Q: What is the target, and what is the starting binder?

A: The target is a glutaredoxin from Actinomycetes, possibly a single domain of it. The binder is a nanobody, numbered sequentially rather than by an antibody scheme. Every structure and binding outcome here is computed, not measured.

Target: MHEVTVMTREGCHACADAISDVRRICAELGVSWSEQDVDADPELRAEYGDRIPVFLIDGVEHGYWKIEEDRFRRALAR

Starting nanobody: QVQLVETGGGLVQAGGSLRLSCAASGNISSIDNMGWFRQAPGKQRELVAAILPGGDIYYADSVKGRFTISRDNTKGSVYLQMNSLKPEDTAVYYCAAVLILDDYRPAPYWGRGTQVTVSS

Q: Where is the site?

A: It centres on the target's strand from E61 to Y64 and the loop residues W65 and K66, with A14, R51 and R71 around them. The binder's N33, F37, L47, A96 and V98 surround target W65, while its CDR3 loop lies along the strand. Each candidate is compared with the reference, the best design so far, initially this nanobody.

Q: Take D56E/Y58H/V98T/P106R. In CDR2, D56 grazes target K66, and Y58 contacts target A14 and D17. In CDR3, V98 rests on target Y64 and W65, and P106 on the strand. Would this be a step backward?

A: Yes, predicted binding worsens greatly, and no reliable pose emerges. Making V98 polar or crowding the strand with arginine could be costly, but no single replacement can be blamed.

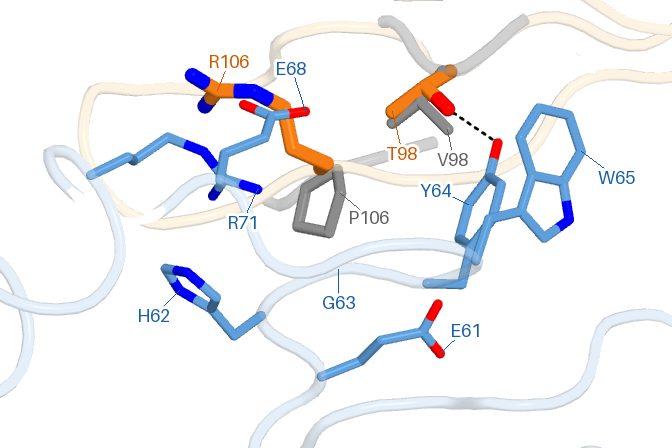
P106R and V98T near target E61 to W65, with old side chains gray, new ones orange and target residues blue. Here and below, any dashes link polar atoms that lie close in one sampled model; the text counts only contacts that most of the models share.

Q: L52, in CDR2, leans on target K66 and E68. Does L52K make the binder stick better?

A: No, predicted binding is much worse, without a dependable pose. Lysine might seem a partner for target E68, but it probably trades useful nonpolar contact for a positive charge beside target K66.

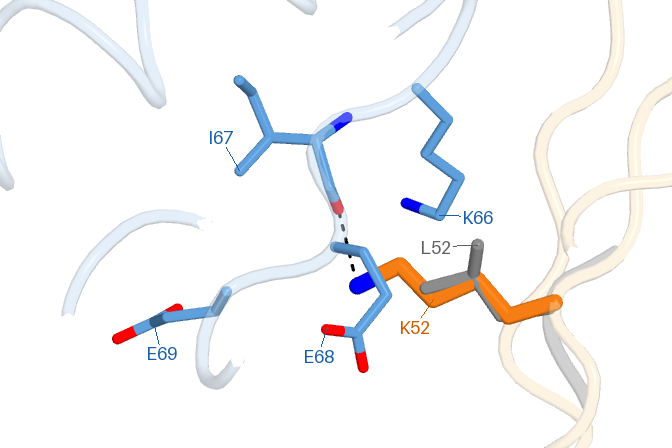
L52K beside target K66, I67, E68 and E69.

Q: P108, in CDR3, touches target Y64. What is your best estimate for P108I?

A: It strengthens binding, by this estimate, and becomes the reference. Isoleucine reaches target R51 and W65 as well as Y64, and binder A50 also meets W65. The branched hydrocarbon probably covers the aromatic rings better than proline does.

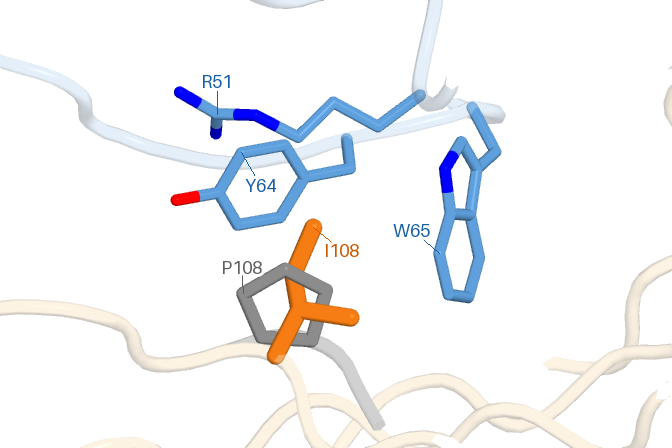
P108I with target R51, Y64 and W65.

Q: I100, also in CDR3, lies against target R71. With I100H, does the binder become less sticky?

A: Yes, far less sticky in the prediction. Histidine keeps that contact, adds a hydrogen bond to R71 and reaches target E68, so the contacts don't explain the loss. An extra hydrogen bond is no guarantee of improvement.

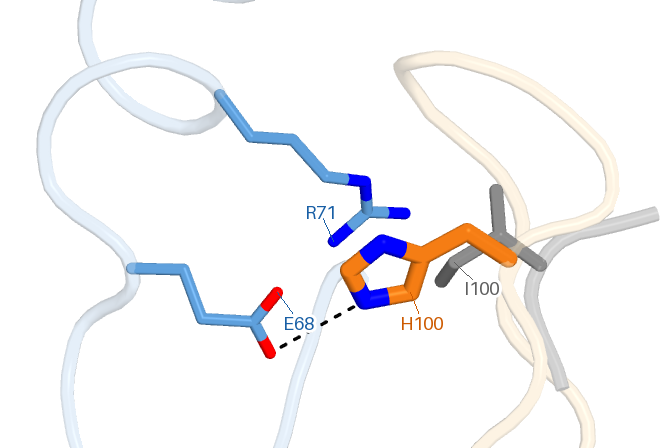
I100H beside target E68 and R71.

Q: A96, at the base of CDR3, sits against target W65. Any binding benefit from A96L?

A: None. It is a large predicted liability, and the binder finds no convincing pose. The small alanine probably leaves room for the tryptophan ring that leucine takes away.

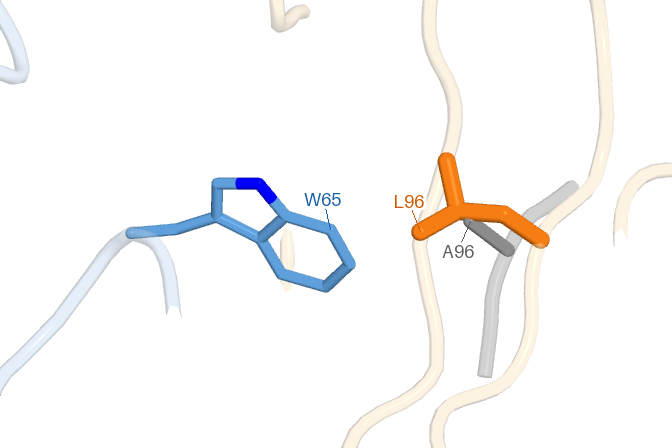
A96L next to target W65.

Q: Consider I57E/Y58M/A96W/I100T. Binder I57, in CDR2, brushes target K66, while Y58 touches target H13 and hydrogen-bonds to the backbone of A14. A96 and I100 meet target W65 and R71. Would this set the binder back?

A: Yes, predicted binding falls a long way, with no trustworthy pose. Added bulk at position 96 is a suspect, though the other replacements may contribute.

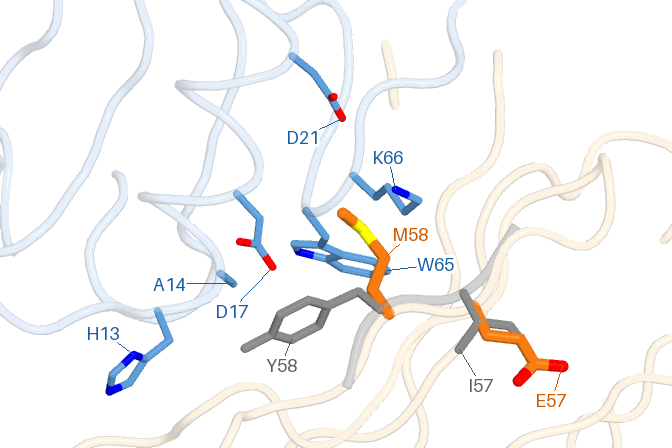
Y58M and I57E, laid onto the earlier design's pose, near target H13, A14, D17 and K66.

Q: In CDR1, D32 sits near the similarly charged target E68, and M34 grazes target W65. Y58 and A96 have the contacts just described. Does D32K/M34V/Y58I/A96Y improve binding?

A: No, it makes predicted binding much worse, and the pose is again uncertain. Any relief of charge repulsion at position 32 cannot be judged, because the candidate also enlarges A96 and removes the Y58 ring.

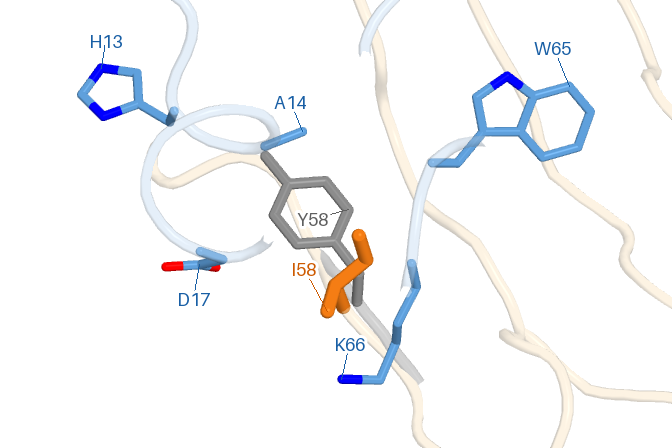
Y58I, laid onto the earlier design's pose, near target H13, A14, D17 and K66.

Q: P106 rests on target E61, H62 and Y64. Do you estimate that P106A strengthens, weakens or preserves binding?

A: It strengthens predicted binding, and the new reference carries P108I/P106A. A106 forms a backbone-to-backbone hydrogen bond with target E61, and its backbone also bonds to target Y64. Proline lacks the amide hydrogen that alanine can donate, which probably explains the gain.

The backbones of binder D102 and Y104 now bond to target R71 and H62 respectively, and binder F37 reaches target R51. Binder Y58 gives up its bond to target A14.

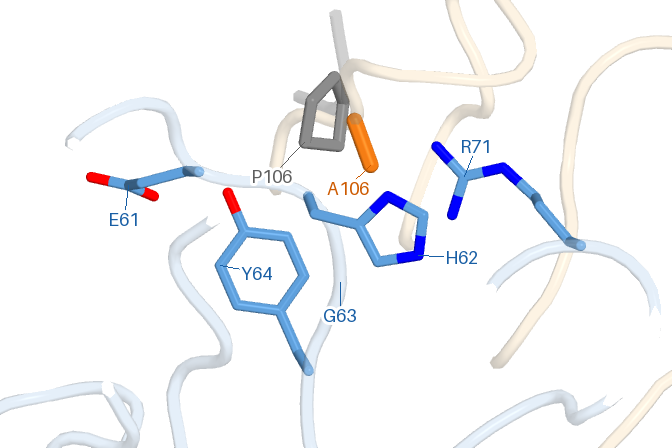
P106A alongside target E61, H62, G63, Y64 and R71.

Q: P53, in CDR2, only skims target E68. Does P53R leave the binder less sticky?

A: No, about equally sticky in the prediction, so the reference stays. The arginine finds no lasting partner. Binder N33 swaps its hydrogen bond from the target's Y64 backbone to E68, and binder L52 loses touch with E68. A nearby opposite charge does not ensure a salt bridge.

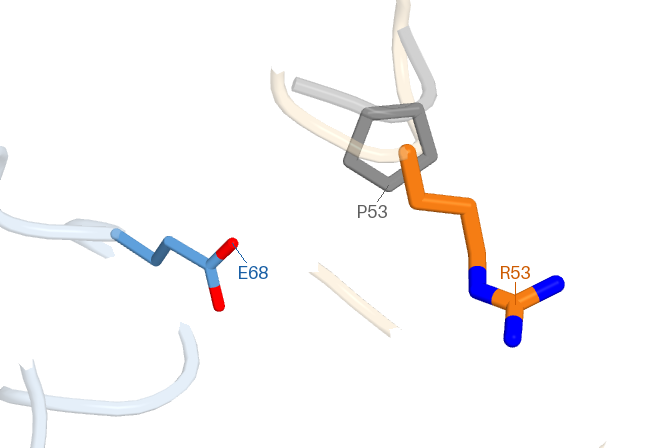
P53R near target E68.

Q: I108 contacts target R51, Y64 and W65. Any benefit from I108T?

A: No predicted benefit and no real harm, so isoleucine stays. Threonine keeps Y64 and W65 but loses R51, while binder R45 picks up target D50. Both side chains are branched and reach both rings, which may be what matters here.

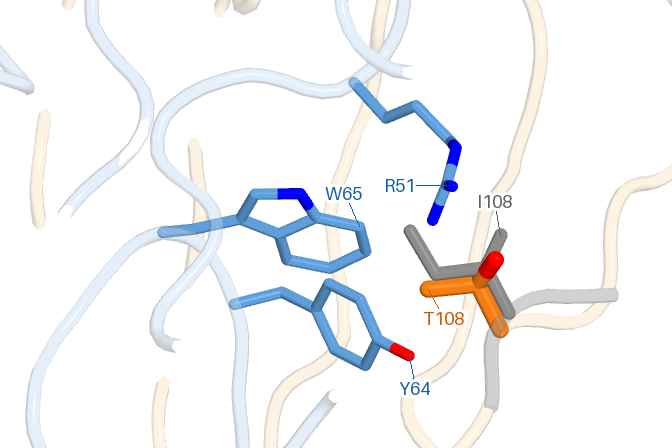
I108T with target R51, Y64 and W65.

Q: A96 still rests on target W65. Would A96W alone be a step backward?

A: Yes, a large one in predicted binding. The new tryptophan does touch W65, but binder F37 loses target R51 and binder Y58 loses target A14. As with leucine, the position seems short of room, and the bulk probably pushes the surfaces apart.

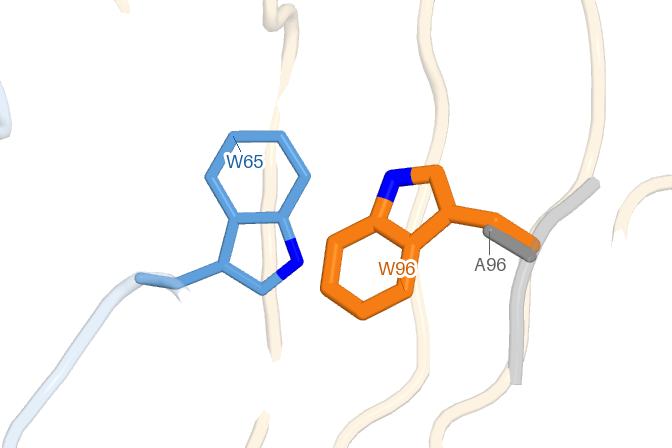
A96W next to target W65.

Q: Now take N33D/L52F/Y104L/A107S. N33, in CDR1, touches target W65 and bonds to the Y64 backbone, and L52 contacts target K66 and E68. In CDR3, Y104 lies on target I57 and A75 with a backbone bond to H62, and A107 grazes target Y64. Does the binder stick better?

A: Yes, predicted binding improves, and all these replacements join the reference. D33 keeps W65 but drops the hydrogen bond. F52 covers target W65 and K66. L104 settles on target I57 and V60 and retains its backbone bond, S107 still only grazes Y64, and binder W110 gains contact with target R51. Better nonpolar fit at 52 or 104 is plausible, but their contributions cannot be separated.

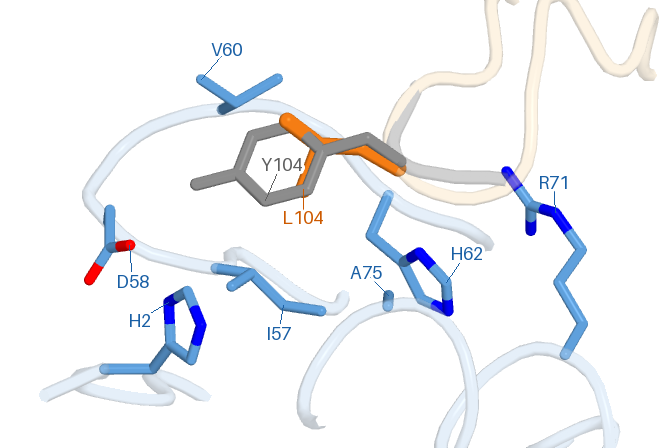
Y104L among target I57, V60, H62, R71 and A75.

Q: With F52 against target W65 and K66, what is your estimate for F52Y?

A: It weakens binding, by this estimate, and F52 stays. Tyrosine keeps K66 but loses W65. The added hydroxyl may shift the ring, and together with the lysine result this suggests a preference for a wholly nonpolar side chain.

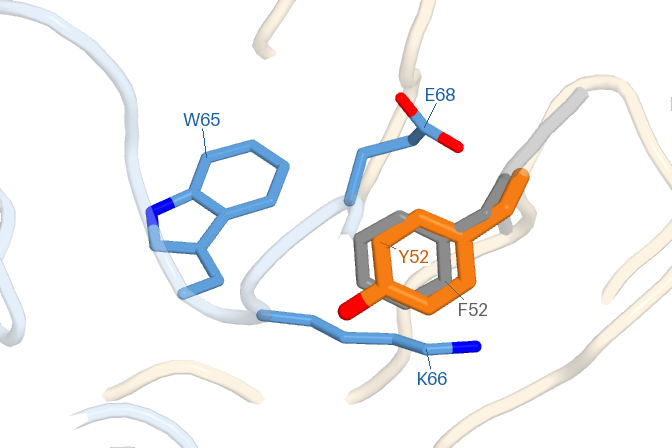
F52Y beside target W65, K66 and E68.

Q: G54, in CDR2, has no consistent contact with the target. Is the binder less sticky with G54N?

A: No, its predicted grip is about the same, and the reference is unchanged. Asparagine just brushes target K66, probably too lightly to matter.

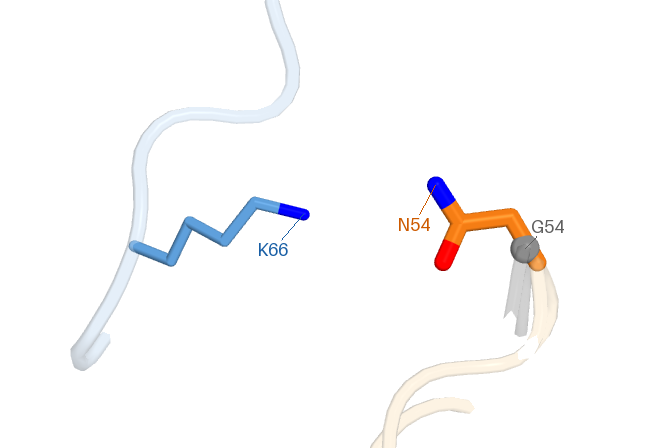
G54N near target K66.

Q: Y58 rests on target A14. Any binding benefit from Y58R?

A: None. It is a predicted liability and is not kept. Arginine leaves A14 and lies against target K66, bringing positive charges together, while binder L47 loses target W65. Repulsion and lost packing probably both contribute.

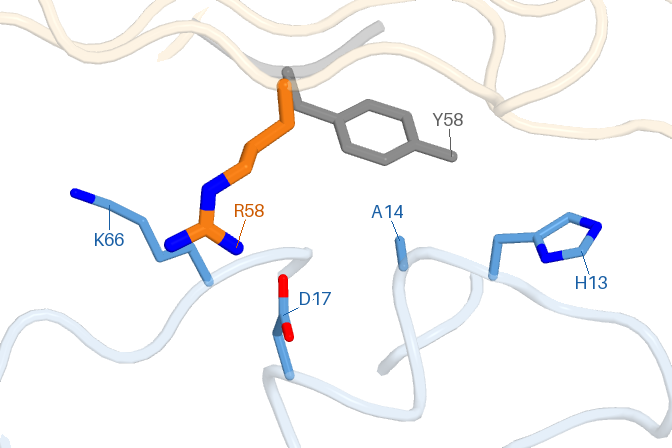
Y58R with target H13, A14, D17 and K66.

Q: The backbone of A106 bonds to target E61 and Y64. Would A106P be a step backward?

A: Yes, predicted binding worsens sharply. Proline touches target E61, H62 and Y64 but makes neither bond. The backbone bonds from binder D102 to target R71, and from binder D103 to target H62 and R71, also disappear. This supports the idea that a free amide at 106 helps seat the whole loop.

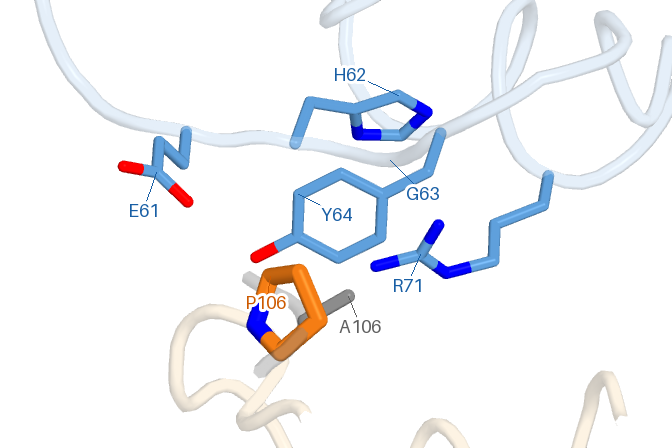
A106P alongside target E61, H62, G63, Y64 and R71.

Q: Which design comes out best overall?

A: The one carrying N33D/L52F/Y104L/P106A/A107S/P108I. Its predicted binding is far better than the starting nanobody's, and its modelled interface is confident.

Final nanobody: QVQLVETGGGLVQAGGSLRLSCAASGNISSIDDMGWFRQAPGKQRELVAAIFPGGDIYYADSVKGRFTISRDNTKGSVYLQMNSLKPEDTAVYYCAAVLILDDLRASIYWGRGTQVTVSS

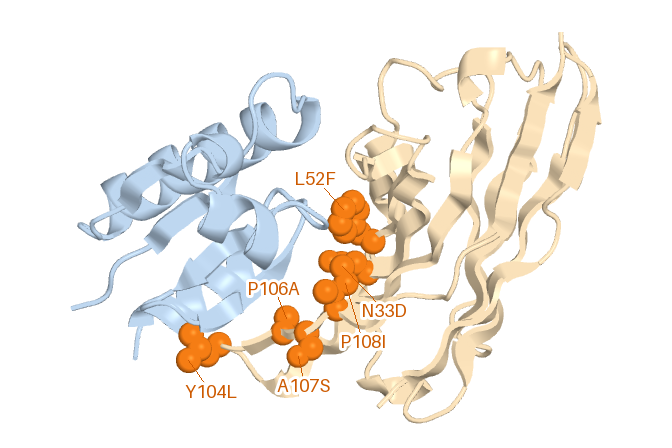
The whole final complex, with the target pale blue, the binder pale orange and side chains that differ from the start as orange spheres.

Q: What does this target want from a binder?

A: The predictions favor a snug, mostly nonpolar cradle for target W65, formed here by binder D33, F37, L47, A50, F52, A96, V98 and I108. Position 96 does best small, 52 prefers phenylalanine to tyrosine, and 108 accepts either isoleucine or threonine against the target's aromatic rings.

They also favor a CDR3 whose backbone can bond to target E61, H62, Y64 and R71, with alanine rather than proline at 106. Around it, the best design places L104 on target I57 and V60, I100 on target R71 and Y58 on target A14. Salt bridges join binder D56 to target K66 and binder D103 to target R74, though neither is tested alone.

The predictions argue against bulk at 96, proline at 106, histidine at 100, and positive charge at 52 or 58 beside target K66. The replacements tried at the peripheral positions 53 and 54 make little predicted difference.